# Mutating a minibinder against a tetracyclin repressor-like domain

The target is a Tetracyclin repressor-like C-terminal domain-containing protein from Catellatospora, possibly a single domain of it: MAPNERAAWHGYLLVIEGVAPVVRQARGRGEATAEFAALHAHLDRHAVAWGLDGLRLLGVATRAHVMHRRGDHETAFTLLQALARRLFAMSSPTAAGRRGDSWR

The starting design is a 94-residue minibinder: DEEEEEEEEEEEEEEEEDEVEIREANREEIKRQARSLASAFKRLIKKASEKGDSEEIRELIREFKKILSDLAEELPKEDAEELLETVEEAVRRL

A model of the two together, with the target as the first chain:
């Protein structure tokens, strides 16, 4: 697996195994701060290598965190799902060939 | 920038202090994320400029403006203003 694809896979796991479960169970505000921080640091580390996608990933992740802070966990979760779908597509040459993937 | 929601009641002091600490840590992290986003944008613009890729530069600016538009109402004013200045600086350097 190429380094950029491996980095996308790790980002995917940070979303589905790290951030999303905590956001789904959130009862208050800011409970997932550490998980968002880890996700954001990972995305930032690889943003230049990913180009425009890197900027988009950071933007969506930041917005998801902001929505979580405001208590809008449904919007935050929807954004995390979109983020996960894009990271998954970036992690796989076969998935990258699917034309149905979009930034929702 | 008035984000304090404190009530002046001592009986809630312990829970309020925990809430303030959590809110402050979350706010600091979001502030770091906004700055990191701006830094990533600047690095990408620099890389595109070094390649002479005018189309990529325009696309990066368009995308960053879209991100700022999506975040402006949700970020603290100082963080949103910092992102706006980043866009304006990038446009001036074209």
């Amino acid at each position: 697996m190429a380094p950029n694809e491996r980095a996308a896979w790790h980002g995917y796991l940070l979303v589905i195994e790290g951030v999303a479960p905590v956001v789904r169970q959130a009862r208050g505000r800011g409970e997932a701060t550490a998980e968002f921080a880890a996700l954001h640091a990972h995305l930032d580390r690889h943003a230049v290598a990913w180009g425009l996608d890197g900027l988009r990933l950071l933007g969506v992740a930041t917005r998801a965190h902001v929505m979580h802070r405001r208590g809008d966990h449904e919007t935050a979760f929807t954004l995390l799902q979109a983020l996960a779908r894009r990271l998954f597509a970036m992690s796989s040459p076969t998935a990258a060939g699917r034309r149905g993937d979009s930034w929702r | 920038d008035e984000e304090e929601e404190e009530e002046e009641e001592e009986e809630e002091e312990e829970e309020e202090e925990d809430e303030v600490e959590i809110r402050e840590a979350n706010r600091e992290e979001i502030k770091r994320q906004a700055r990191s986003l701006a830094s990533a944008f600047k690095r990408l613009i620099k890389k595109a400029s070094e390649k002479g890729d005018s189309e990529e530069i325009r696309e990066l600016i368009r995308e960053f403006k879209k991100i700022l538009s999506d975040l402006a109402e949700e970020l603290p004013k100082e963080d949103a203003e910092e992102l706006l200045e980043t866009v304006e600086e990038a446009v001036r350097r074209l």

The site is mostly helical. It combines a hydrophobic patch (V48, L52, L55, L58) with histidines H40 and H65, acidic D44 and arginines R56, R63, R69 and R70. The binder meets it with its first two helices.

All structures and outcomes here are computed, and none has been tested experimentally. Each variant is built on the reference, the best design so far, and compared with it.

## 1. Positions 47 and 63

Relative to the reference, K to A at position 47 with E to I at position 63 gives an equivalent predicted binder. On helix 1, A47 loses the hydrogen bond to the backbone of target V48. On helix 2, I63 gives up the salt bridge to target R56 but still packs against L52, L55 and R56. Neither polar link appears essential, and the reference stays.

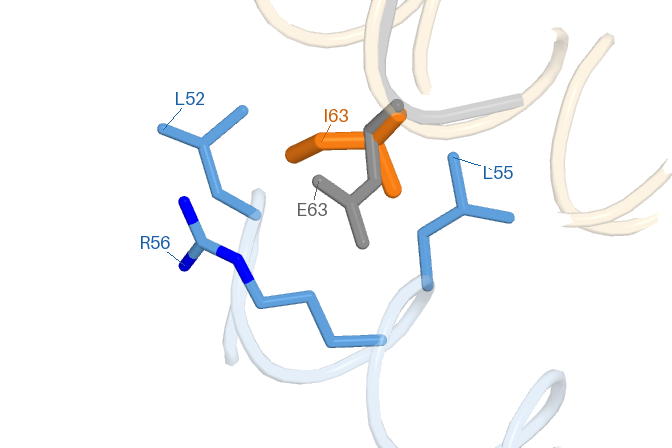
E to I at position 63 beside target L52, L55 and R56, with the old side chain gray, the new one orange and target residues blue. Here and below, any dashes link polar atoms that lie close in one sampled model; only those that persist from model to model count as bonds in the text.

## 2. Positions 29 and 63

Between the reference and a variant with E to R at both positions 29 and 63, the reference has a large predicted advantage. The new arginines lie near target R69 and R56 respectively, the pose shifts, and binder N26 loses its hydrogen bonds to target T33 and H65. Charge repulsion is a likely cause, though neither mutation is isolated.

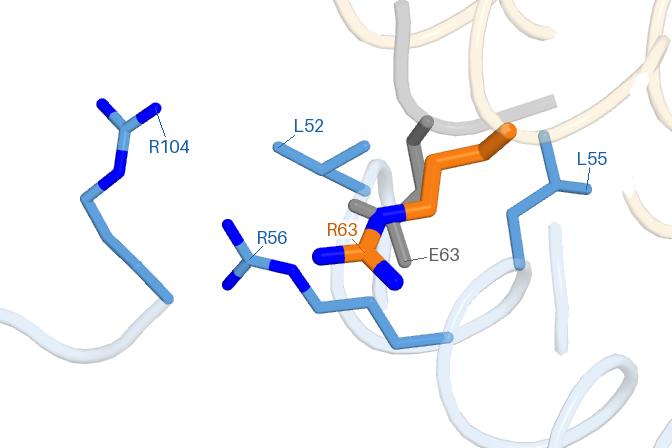
E to R at position 63, with target L52, L55, R56 and R104.

## 3. Positions 63 and 71

Given E to P at position 63 and L to M at position 71, the model expects greatly diminished binding. P63 makes no stable contact, M71 retains target T62 but not R63, and binder I67 leaves target L55. Proline lacks the amide hydrogen that a helix needs, so it may distort helix 2.

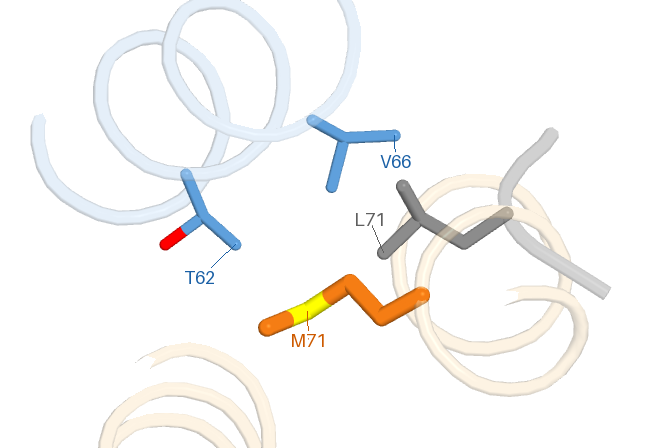
L to M at position 71 near target T62 and V66, with the old binder overlaid on the new pose.

## 4. Positions 37 and 44

L to I at position 37 with L to F at position 44 may leave predicted potency equal to that of the reference. I37 keeps target L58 and adds H40, while F44 adds target A47 to V48, G51 and L55. Binder F41 leaves target L55, however, so the gains may be offset.

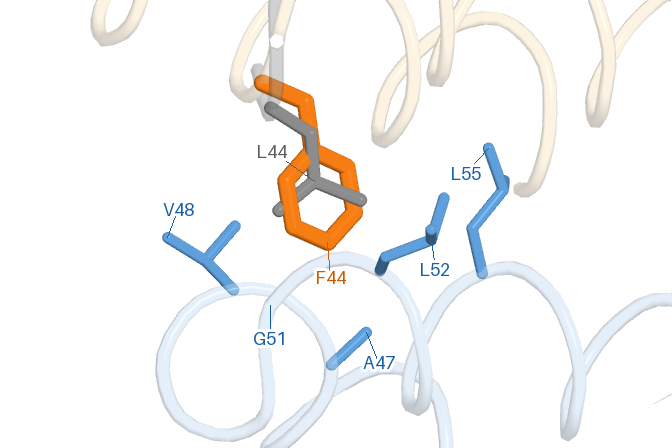
L to F at position 44, among target A47, V48, G51, L52 and L55.

## 5. Positions 36 and 43

Against the reference, S to A at position 36 with R to K at position 43 is predicted to leave binding unchanged. The serine's hydrogen bond and the arginine's salt bridge to target D44 both disappear, while K43 still rests on target V48. These links to D44 therefore seem dispensable.

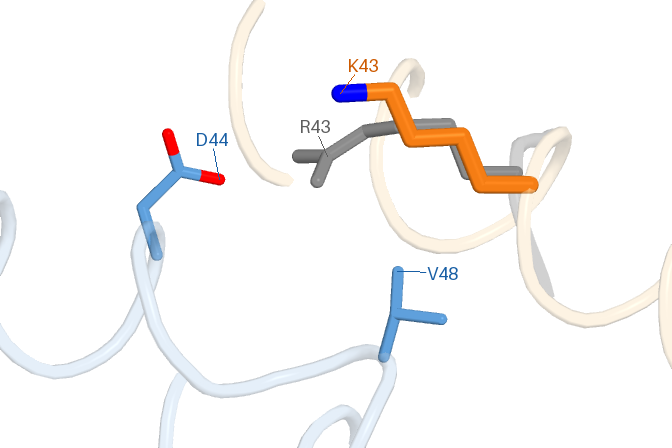
R to K at position 43, beside target D44 and V48.

## 6. Positions 33 and 63

Q to L at position 33 with E to D at position 63 makes a predicted binder equivalent to the reference. L33 trades the hydrogen bond to target H65 for added packing on T62, keeping contact with H40 and H65. The shorter D63 only grazes target L52, L55 and R56, again suggesting that the salt bridge is optional.

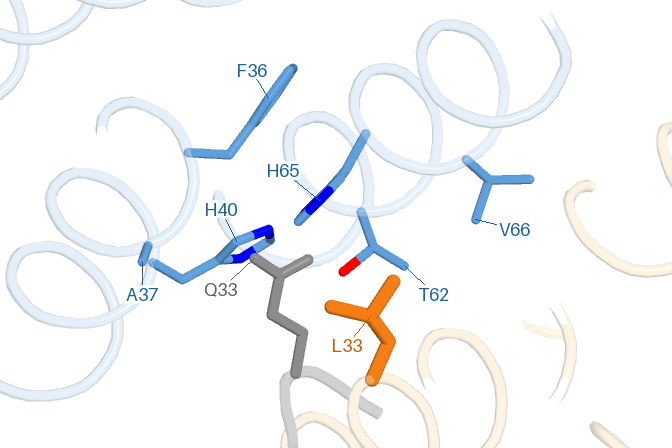
Q to L at position 33, with target F36, A37, H40, T62, H65 and V66.

## 7. Positions 55 and 74

E to R at position 55 with E to D at position 74 ties with the reference in predicted binding. Binder position 55 stays off the interface. D74 moves its salt bridge from target R70 to R63 and packs on M67 instead of V66. This arginine-rich edge apparently offers an acid alternative partners.

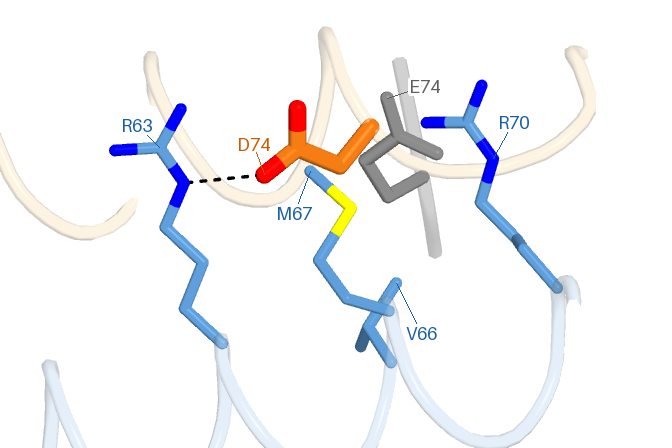
E to D at position 74, with target R63, V66, M67 and R70.

## 8. Positions 33 and 75

Given Q to F at position 33 and L to V at position 75, binding is expected to diminish. F33 packs on target H40 and H65 without the glutamine's hydrogen bond, and V75, in a loop, settles against target V66. Binder N26 loses hydrogen bonds, as it also does in the neutral variant 6. The ring may fit less well than leucine, but the contacts do not settle the cause.

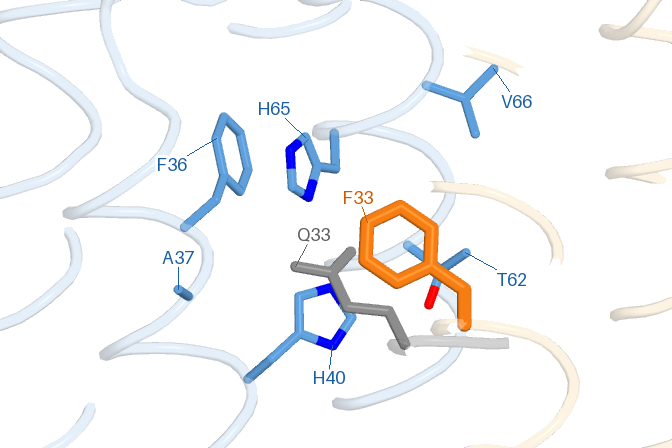
Q to F at position 33, with target F36, A37, H40, T62, H65 and V66.

## 9. Positions 63 and 64

E to P at position 63 with F to H at position 64 may render the binder far less potent, according to the prediction. H64 still touches target L55, but P63 disengages and binder I67 again leaves L55. The resemblance to variant 3 implicates proline, although a polar histidine against leucine could contribute.

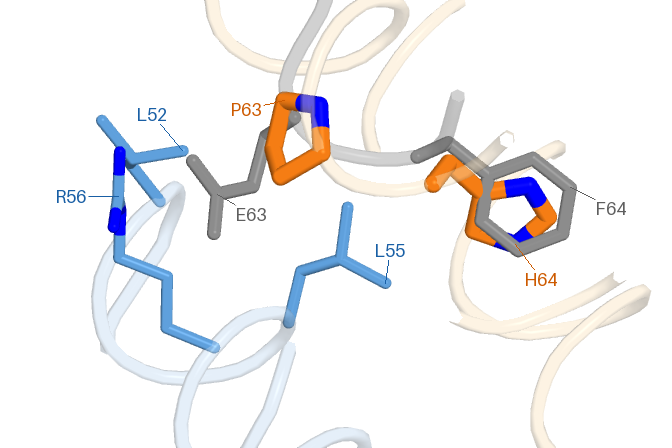
E to P at position 63 and F to H at position 64, near target L52, L55 and R56.

## 10. Positions 47 and 64

K to V at position 47 with F to W at position 64 is predicted to leave a poorer binder than the reference. V47 loses target V48. W64 extends from target L55 to L58 and G59 and hydrogen-bonds to the L55 backbone, but the pose shifts and binder N26 loses target H65 and R69. Since alanine is tolerated at position 47, the bulky indole is the likelier cause.

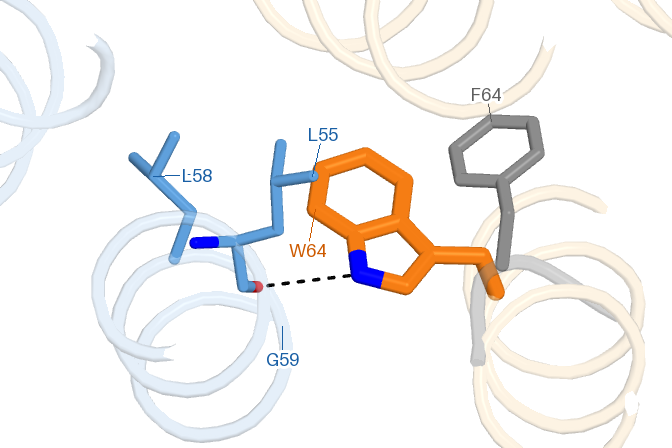
F to W at position 64, against target L55, L58 and G59.

## 11. Positions 74 and 78

Relative to the reference, E to D at position 74 with E to K at position 78 yields an equivalent predicted binder. This time D74 preserves the glutamate's packing on target V66 and its salt bridge to R70. Binder position 78, on helix 3, has no lasting contact with either charge.

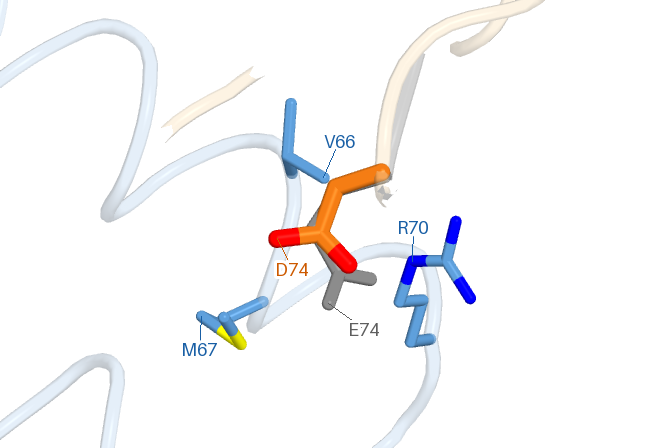
E to D at position 74, beside target V66, M67 and R70.

## 12. Positions 27 and 37

For R to L at position 27 with L to T at position 37, the predicted advantage goes to the variant. L27 packs against target R69, which the arginine only brushed, and T37 retains target L58. Binder E73 and E74 gain salt bridges to target R70 and R69 respectively. Removing a positive charge near R69 plausibly helps, though the credit cannot be divided. Both mutations enter the reference.

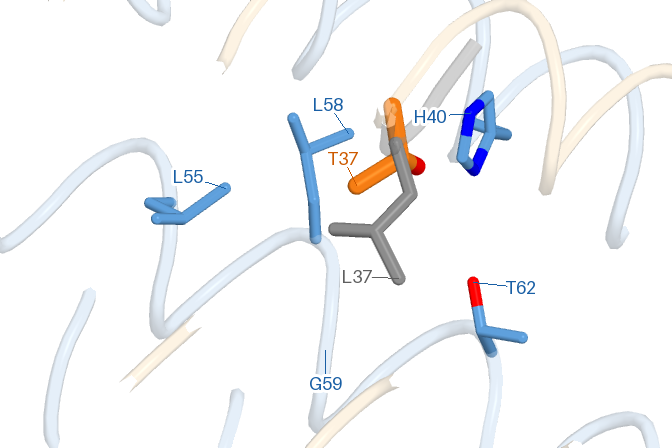
L to T at position 37, with target H40, L55, L58, G59 and T62.

## 13. Positions 26 and 74

Given N to T at position 26 and E to W at position 74, the model expects unaltered binding. T26 keeps the hydrogen bond to target T33 but loses those to G30 and H65. W74 forfeits the salt bridges to target R69 and R70 and lies across V66, M67 and R70. Its broad nonpolar surface may compensate.

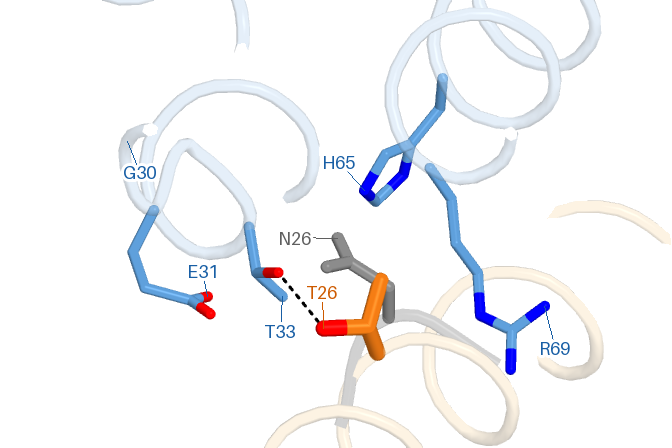
N to T at position 26, with target G30, E31, T33, H65 and R69.

## 14. Positions 25 and 27

A to V at position 25 with L to I at position 27 may leave predicted potency level with the reference. Neither new residue holds a contact, so the packing of L27 on target R69 is lost, while binder I67 gains target L58 and T62. Any benefit at position 27 may thus owe more to removing arginine than to leucine itself.

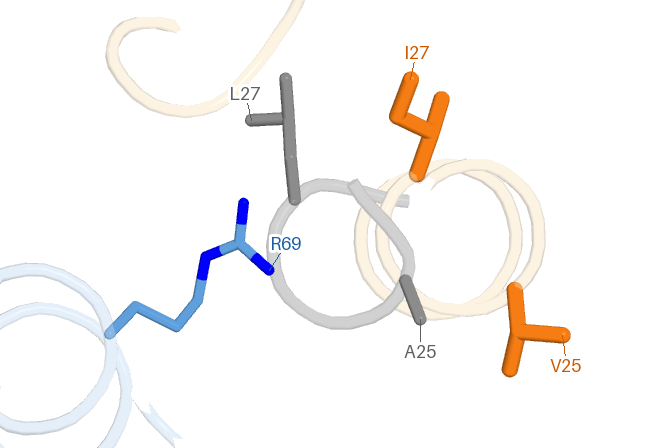
L to I at position 27 and A to V at position 25, shown with target R69.

## 15. Positions 22 and 36

Against the reference, I to N at position 22 with S to T at position 36 is predicted to leave binding unchanged. N22 still touches R29 and G30 in a target loop but loses E31. T36 replaces the hydrogen bond to target D44 with packing on H40 and D44. Both positions appear permissive.

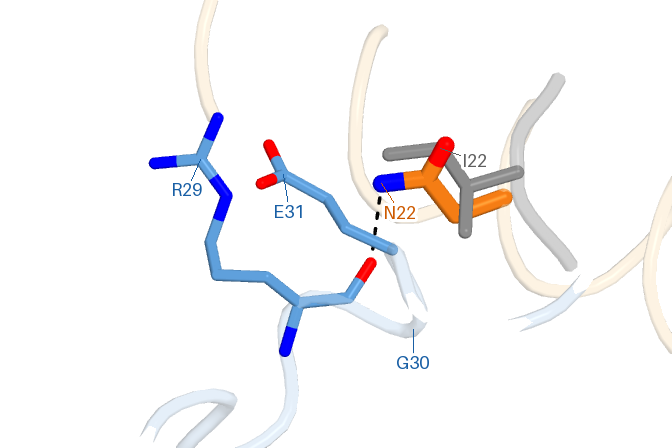
I to N at position 22, beside target R29, G30 and E31.

## 16. Positions 63 and 74

Relative to the reference, E to K at position 63 with E to Q at position 74 makes a far poorer predicted binder. K63 loses target L52 and places a positive charge beside R56. Q74 exchanges its salt bridges for a hydrogen bond to target R69. Because variant 13 tolerates an uncharged residue at position 74, repulsion at position 63 is the likelier explanation, echoing variant 2.

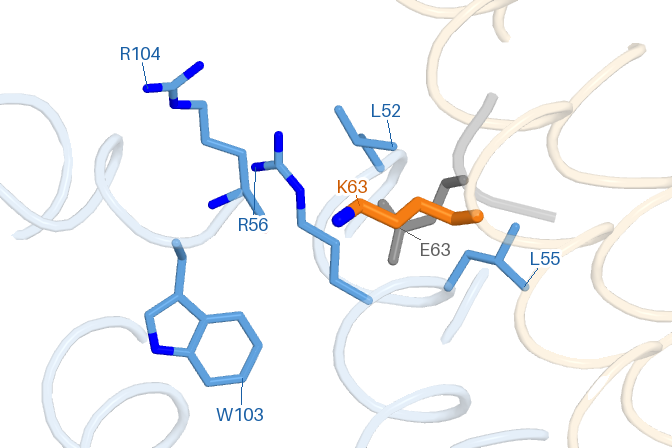
E to K at position 63, with target L52, L55, R56, W103 and R104.

## 17. Positions 22 and 63

I to A at position 22 with E to V at position 63 ties with the reference in predicted binding. A22 largely withdraws from the target loop. V63 packs on target L55 and R56 without a salt bridge. Like isoleucine, it suggests that losing the negative charge here costs much less than reversing it.

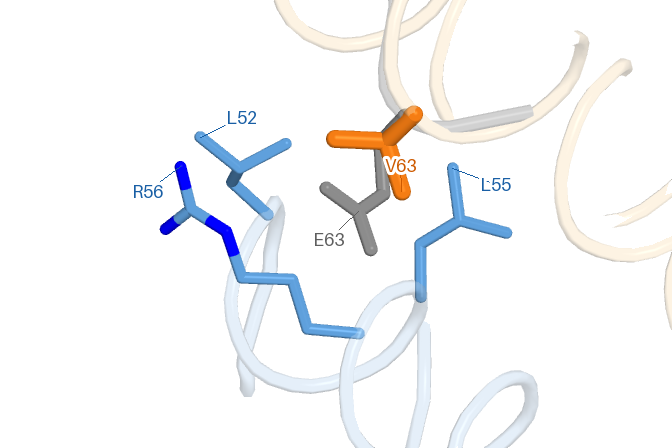
E to V at position 63, near target L52, L55 and R56.

## 18. Positions 15 and 60

Given E to K at position 15 and L to V at position 60, binding is expected to be unaltered. K15 loses a marginal contact with target R29, and the shorter V60 only skims target L52. Binder L44 picks up target L55, which may make up for the looser packing.

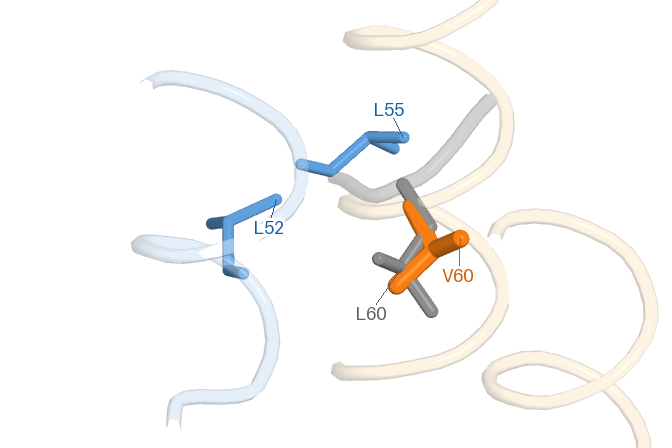
L to V at position 60, beside target L52 and L55.

## 19. Positions 22 and 30

I to R at position 22 with I to L at position 30 may render the binder more potent than the reference, by prediction. R22 makes only glancing contact with the target loop, and L30 keeps target H65 but releases V66 and R69. Binder N26 gains a hydrogen bond to R69, while binder R23 sits near the like charges of target R29 and R69. These contacts do not readily explain the gain. Both mutations are retained.

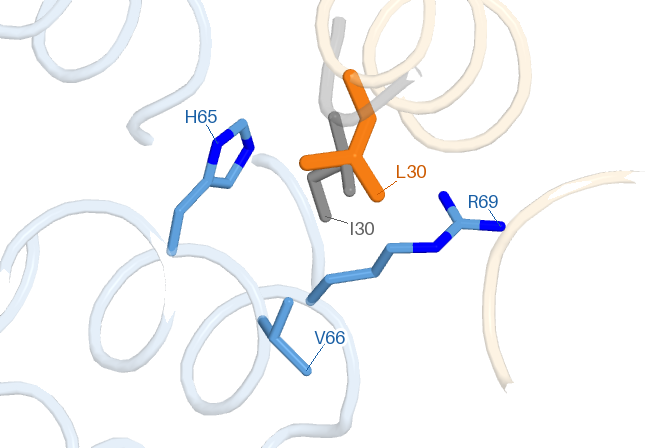
I to L at position 30, with target H65, V66 and R69.

## The resulting design

Variant 19 is the best design overall and is predicted to bind better than the start, with a confidently modelled interface. It carries R22, L27, L30 and T37, the last now hydrogen-bonded to target H40.

Its sequence is: DEEEEEEEEEEEEEEEEDEVERREANLEELKRQARSTASAFKRLIKKASEKGDSEEIRELIREFKKILSDLAEELPKEDAEELLETVEEAVRRL

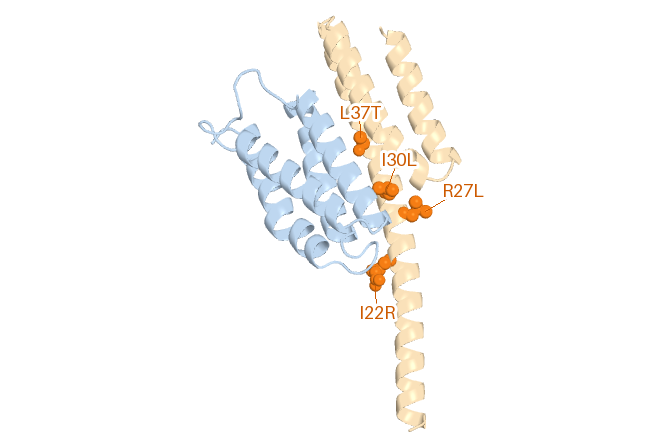
The final complex, with the target pale blue, the binder pale orange and side chains that differ from the start as orange spheres.

## What the predictions favor

The predictions favor nonpolar binder side chains over the target's hydrophobic patch: L44 on V48, and L60 and I67 around L52 and L55. Phenylalanine at position 44 and valine at position 60 are tolerated.

Near target T33, H40, H65 and R69, the best modelled arrangement has binder N26, Q33 and T37 supplying hydrogen bonds, with leucines at positions 27 and 30. Along helix 2, acids at binder positions 59, 63, 70, 73 and 74 complement the target's arginines, although position 63 also accepts isoleucine or valine, and position 74 tryptophan.

The clearest things to avoid are arginine, lysine and proline at binder position 63, since every large predicted loss includes one of them. Because the mutations come in pairs, the evidence is weaker against arginine at position 29, phenylalanine at position 33, and histidine or tryptophan at position 64.